Researcher: The target is an HMA domain-containing protein from a Pseudomonadota bacterium: MRAVVIAISGMNNAAVARSVRSALELIRGVQDVEVRPQSAEAHVRFDPELVDDWQLCRAVQAVGCRGELRT

The starting nanobody is: QVQLQESGGGLVQPGGSLRLSCAASGLIEGINFMSWYRQAPGKERELVATTNSGTTSSQYADSVKGRFTISRDNAKNTVSLQMNSLKPEDTAVYYCNLFAFKGERFSSYWGQGTQVTVSS

Structure prediction before any mutation:
Amino acid sequence: MRAVVIAISGMNNAAVARSVRSALELIRGVQDVEVRPQSAEAHVRFDPELVDDWQLCRAVQAVGCRGELRT
Amino acid sequence: QVQLQESGGGLVQPGGSLRLSCAASGLIEGINFMSWYRQAPGKERELVATTNSGTTSSQYADSVKGRFTISRDNAKNTVSLQMNSLKPEDTAVYYCNLFAFKGERFSSYWGQGTQVTVSS
């Protein structure tokens, strides 16, 4: 398992935050998702054999937000 | 079933150019991302370039910026990679990837790969 933090732009209300969480939770290989709207972050734990960190950012992009990986 | 077919690999001299193509078949609906990855012998697979179905934005690995261009034809579900100013370190198997929402999940689909060899 790996864990990353994704900085998310465009997450402007609770409905968008729910959409971000849902999109990440629906990725094969994602274990846990915590969306923190106040800090504009998603904390994601995932199986690196099934999904890579670039694909996590792509799922964020699919709901109309922009995601950038943090260290 | 989604299937990906790469083409356009080959042997080329340093400084040369190649154009890779990848065609996706099967039913693909909604927002999706087509990408090129590569894997050189003894190295991990790395992202080279990615683009999506809904925006004009593309992203590139630093090692290929200014030399490679990804383009996409949404009507044909085809992505291409124009590779210019090729270097021996670009030698790898290049894989097409589709990352798409299908069956209520985001999933990856991979092609079989096409060999690119850059040698003097």

How does it sit?

Modeller: These structures, and each verdict on whether binding rises, falls or holds, come from computation rather than measurement. Numbering is sequential along each chain.

In CDR3, F99 lies against target I27, Q55 and R58, F101 touches target L26, and S108 hydrogen-bonds to target Q55. F106 makes backbone hydrogen bonds with target L26 and R28 while covering I27, A59 and A62. In CDR1, I31 meets target A62, and F33 rests against target R58 and Q61. CDR2's Q59 hydrogen-bonds to target R58, framework Y37 does so to target D52, and framework L47 touches target W54.

Researcher: With that as the reference, what does F33L/T50S do?

Modeller: It comes out behind in the prediction. F33's ring lay against target R58 and Q61, while CDR2's T50 only grazed R58. The variant has no reliable pose, so its contacts are unknown.

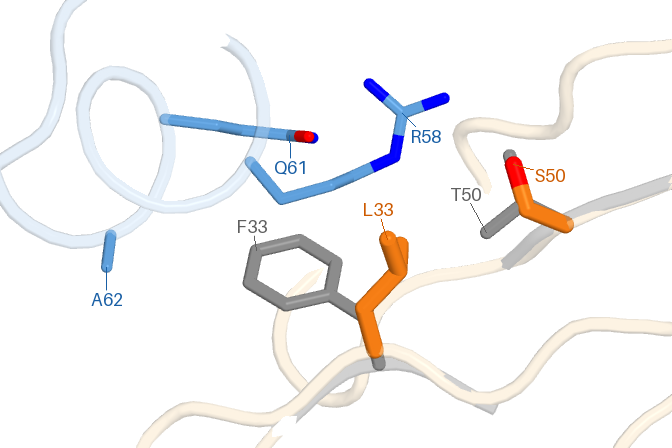
F33L/T50S overlaid on the reference pose near target R58, Q61 and A62, with old side chains gray, new ones orange and target residues blue. The close-ups each come from a single predicted structure, whose polar contacts are dashed; the description keeps to bonds found in a majority of the models.

Researcher: What about I31G/T55P?

Modeller: This step also falls behind, without a dependable pose. Glycine removes the side chain touching target A62, and proline constrains CDR2 where the binder's T55 had no lasting contact. Either could be responsible.

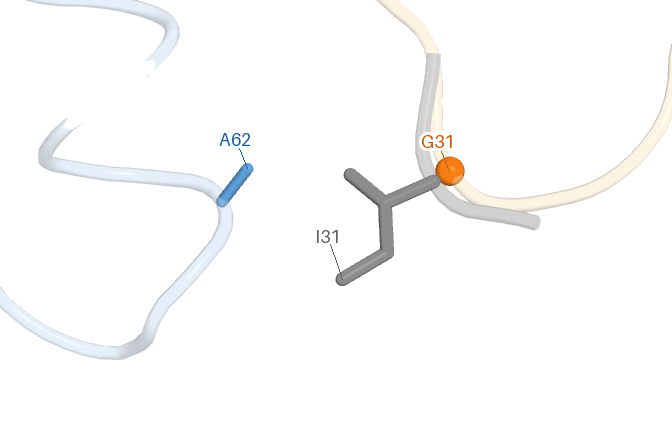
I31G beside target A62.

Researcher: And T50S/F99I?

Modeller: The prediction puts it behind. Isoleucine replaces the broad ring that spanned target I27, Q55 and R58, and the binder cannot be placed confidently. T50S recurs here, so the cause is ambiguous.

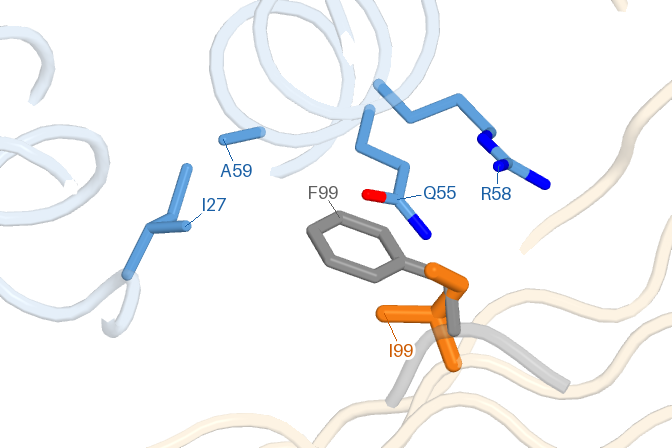
F99I with target I27, Q55, R58 and A59.

Researcher: How does F33W/R105Q fare?

Modeller: It comes out level, so the reference stays. Tryptophan keeps the contacts with target R58 and Q61, suggesting room for a larger ring. In CDR3, R105 skimmed target L26, I27 and R28, whereas glutamine settles against R28 alone.

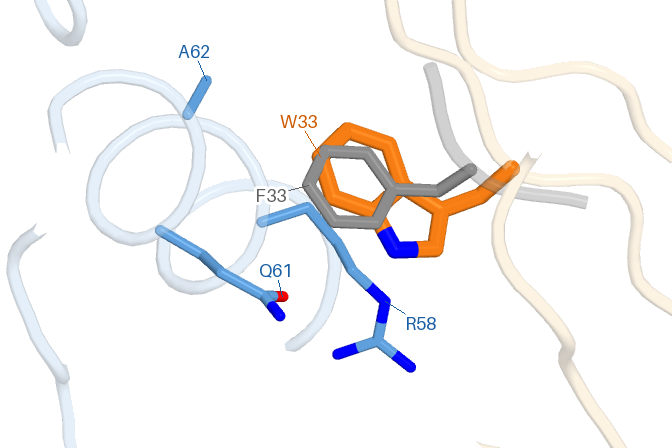
F33W with target R58, Q61 and A62.

Researcher: What happens with R105M/F106W?

Modeller: It comes out far ahead in the prediction and becomes the reference. Methionine lies against target L26, I27 and R28, which arginine only brushed. W106 keeps phenylalanine's backbone bonds and its contacts with target I27, A59 and A62. Binder Y37 also gains contact with target W54, and binder S107 a hydrogen bond to target R28. More buried nonpolar surface and less positive charge near R28 may both help, though neither mutation is isolated.

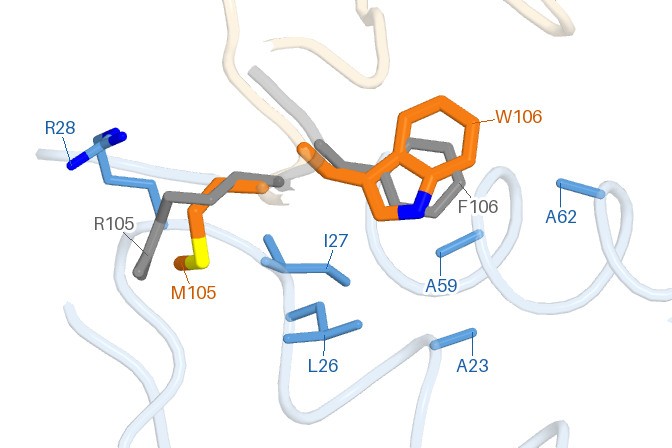
R105M/F106W among target A23, L26, I27, R28, A59 and A62.

Researcher: From there, F33H/F99I?

Modeller: That lands far behind, with no trustworthy pose. Both phenylalanines touched target R58. Histidine is smaller and more polar and isoleucine has no flat face, so they may cover that long side chain poorly.

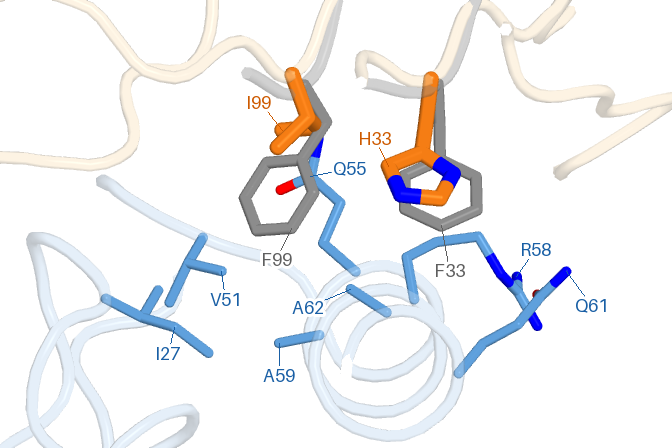
F33H/F99I overlaid on the reference pose near target I27, Q55, R58 and Q61.

Researcher: And F33M/N97L?

Modeller: It too is far behind in the prediction, and its placement is uncertain. Methionine replaces the ring beside target R58 and Q61. In the reference, CDR3's N97 hydrogen-bonds to target Q55, which a leucine side chain cannot do.

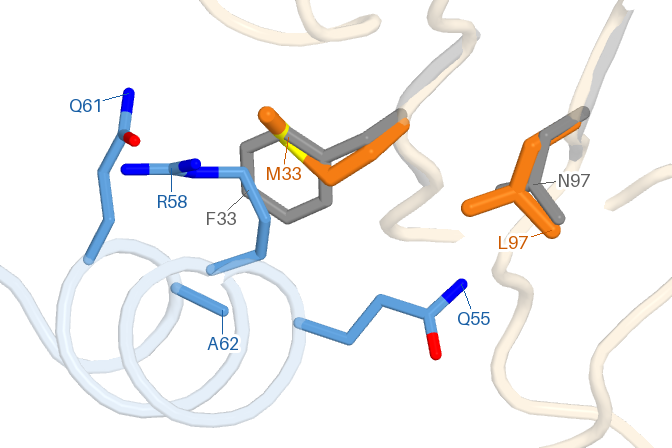
F33M/N97L overlaid on the reference pose near target Q55, R58, Q61 and A62.

Researcher: What does I31F/F99R give?

Modeller: A design that comes out far behind, with no settled pose. I31 only brushed target A62 in this reference. Arginine at binder position 99 would bring positive charge beside target R58 and nonpolar I27, a plausible mismatch.

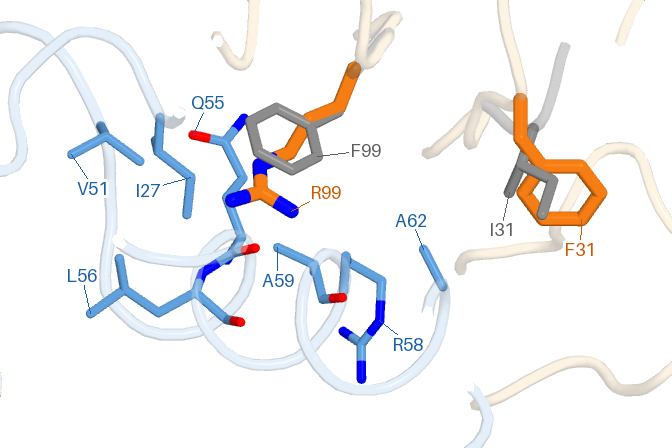
I31F/F99R overlaid on the reference pose near target I27, Q55, R58 and A62.

Researcher: How about F33T/F99V?

Modeller: It trails far behind in the prediction. Both rings at target R58 give way to short, branched side chains that probably cannot fill the space, though no reliable pose confirms this.

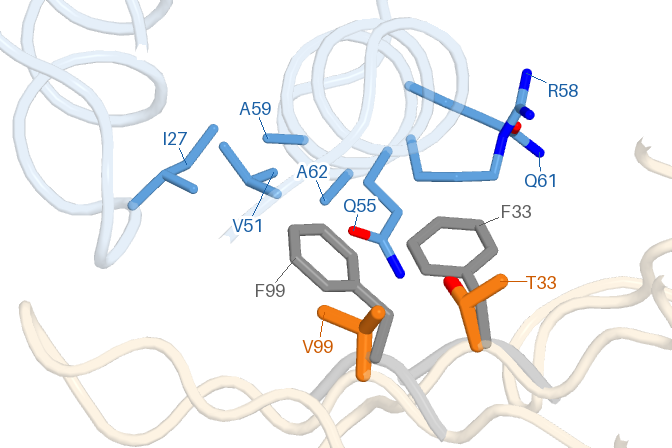
F33T/F99V overlaid on the reference pose near target I27, Q55, R58 and Q61.

Researcher: Where does M105I/S107T land?

Modeller: Ahead, making it the new reference. Isoleucine keeps target I27 and R28 but lets go of L26, and T107 only grazes R28, where serine made a hydrogen bond. The contacts don't explain the predicted gain.

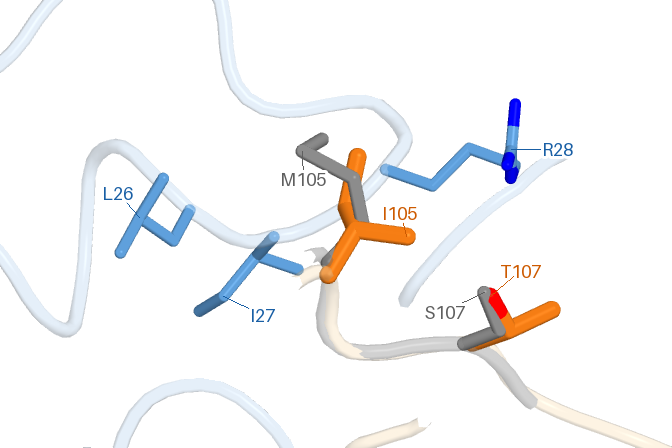
M105I/S107T with target L26, I27 and R28.

Researcher: What about F99L/S108N?

Modeller: This step comes out far behind, and the pose is unresolved. F99 reached target V51 as well as I27, Q55 and R58, while S108 hydrogen-bonded to Q55. Leucine lacks the flat ring, and the longer asparagine may not suit that bond.

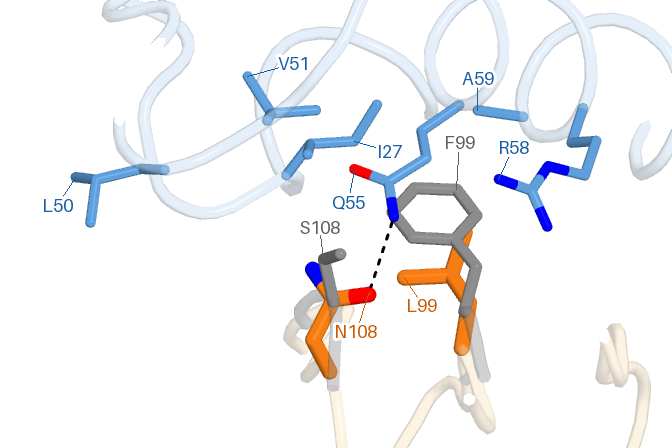
F99L/S108N with target I27, L50, V51, Q55, R58 and A59.

Researcher: And S57H/F101I?

Modeller: The prediction places it far behind. CDR2's residue 57 loses its faint touch on target Q61, and I101 no longer holds target L26. Binder I105 shifts from target I27 to L26, so losing the ring may disturb how CDR3 sits.

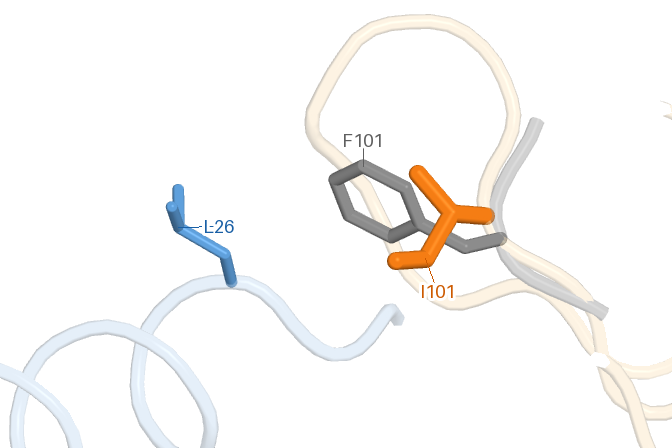
F101I beside target L26.

Researcher: What comes of N52E/F99V?

Modeller: It finishes far behind, without a credible pose. CDR2's N52 only skimmed target Q61, whereas F99 covered target I27, V51, Q55 and R58. Losing that ring seems the likelier cause, though the added charge could contribute.

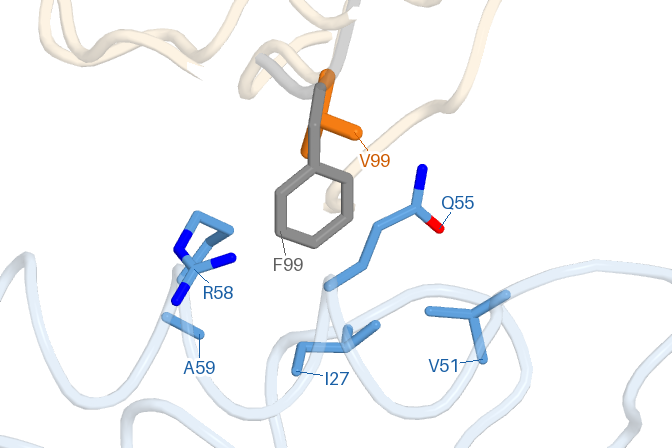
F99V overlaid on the reference pose near target I27, V51, Q55, R58 and A59.

Researcher: How does G30S/N52Y do?

Modeller: It comes out ahead in the prediction and is carried forward as the reference. Tyrosine rests against target A62, where asparagine merely brushed Q61, and binder Q59 gains a hydrogen bond to target Q61. CDR1's residue 30 has no stable contact either way, so the ring covering alanine's small nonpolar surface is the likelier contributor.

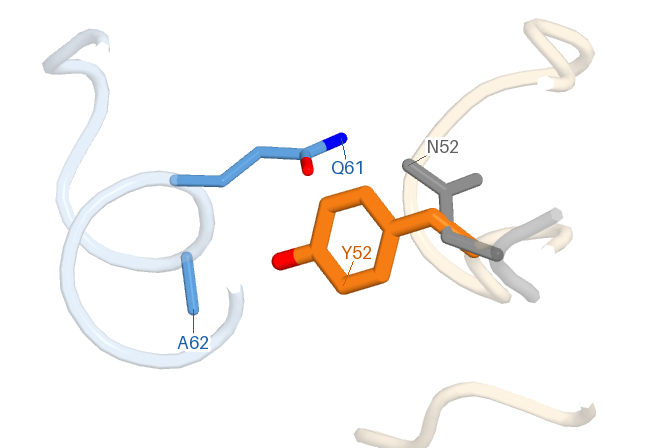
N52Y with target Q61 and A62.

Researcher: And E29S/S57D?

Modeller: The two designs come out even, and the reference stands. CDR1's residue 29 makes no lasting contact before or after, and D57 gives up only serine's slight touch on target Q61.

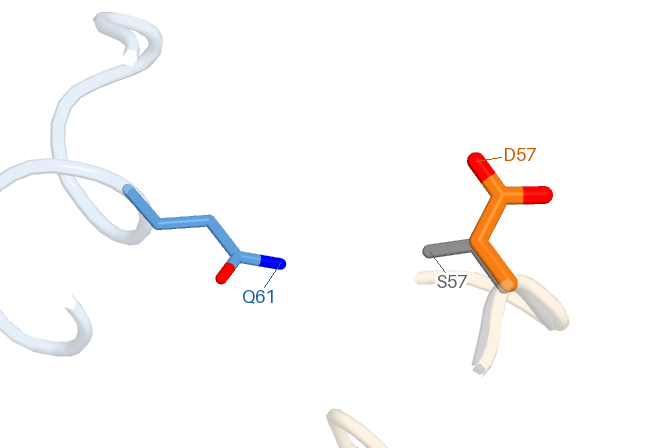
S57D near target Q61.

Researcher: What does Y52N/I105E do?

Modeller: It drops far behind in the prediction. Binder N52 returns to grazing target Q61 instead of covering A62, and binder Q59 loses its bond to Q61. E105 forms a salt bridge with target R28 but leaves I27. That charge pairing apparently cannot offset the combined losses.

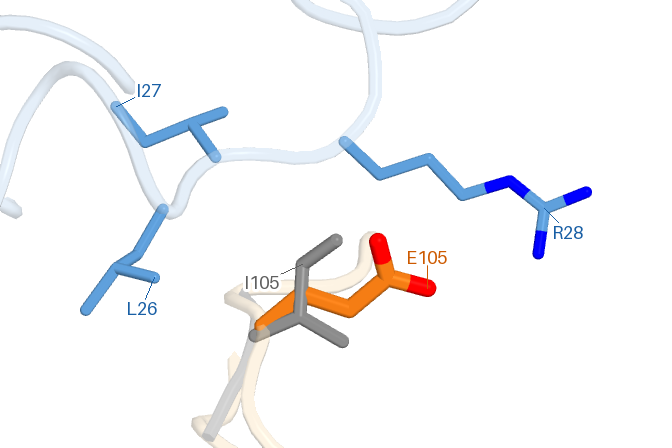
I105E with target L26, I27 and R28.

Researcher: And N97S/I105V?

Modeller: It comes out far behind. Serine only brushes target Q55, where asparagine hydrogen-bonded, and valine keeps target R28 but loses I27. Both side chains are shorter and may simply lack the reach.

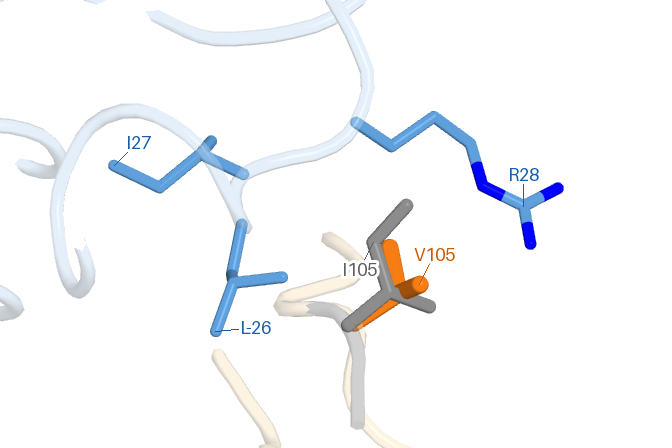
I105V with target L26, I27 and R28.

Researcher: Which design is best overall?

Modeller: The one carrying G30S/N52Y/R105I/F106W/S107T. It is far ahead of the start in the prediction, with a confidently modelled interface: QVQLQESGGGLVQPGGSLRLSCAASGLIESINFMSWYRQAPGKERELVATTYSGTTSSQYADSVKGRFTISRDNAKNTVSLQMNSLKPEDTAVYYCNLFAFKGEIWTSYWGQGTQVTVSS

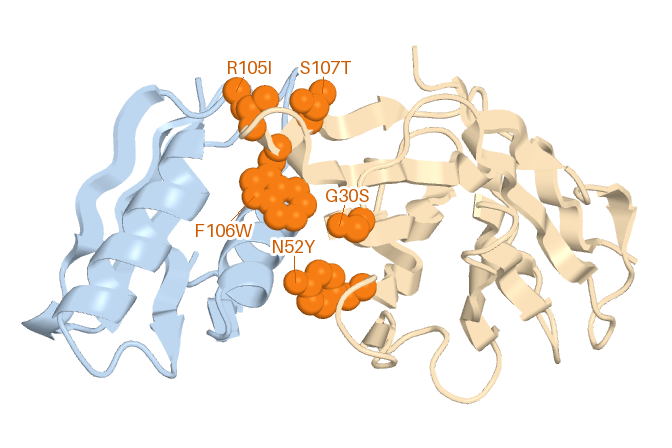
The whole final complex, target pale blue and binder pale orange, with side chains that differ from the start as orange spheres.

Researcher: What does this target want from a binder?

Modeller: The predictions favor aromatic rings against target R58: phenylalanine at binder position 99, and phenylalanine or tryptophan at 33. Around target L26, I27 and R28, they favor F101, isoleucine or methionine at 105, and W106 with its backbone bonds. Binder Y52 suits target A62.

The favored polar contacts are binder N97 and S108 with target Q55, binder Q59 with target R58 and Q61, and binder Y37 with target D52, beside L47 on target W54.

They argue against smaller or nonaromatic replacements at binder positions 33, 99 and 101, shortening 97 or 105, and trading contact with target I27 for a salt bridge. Because mutations came in pairs, each single-position preference remains an inference.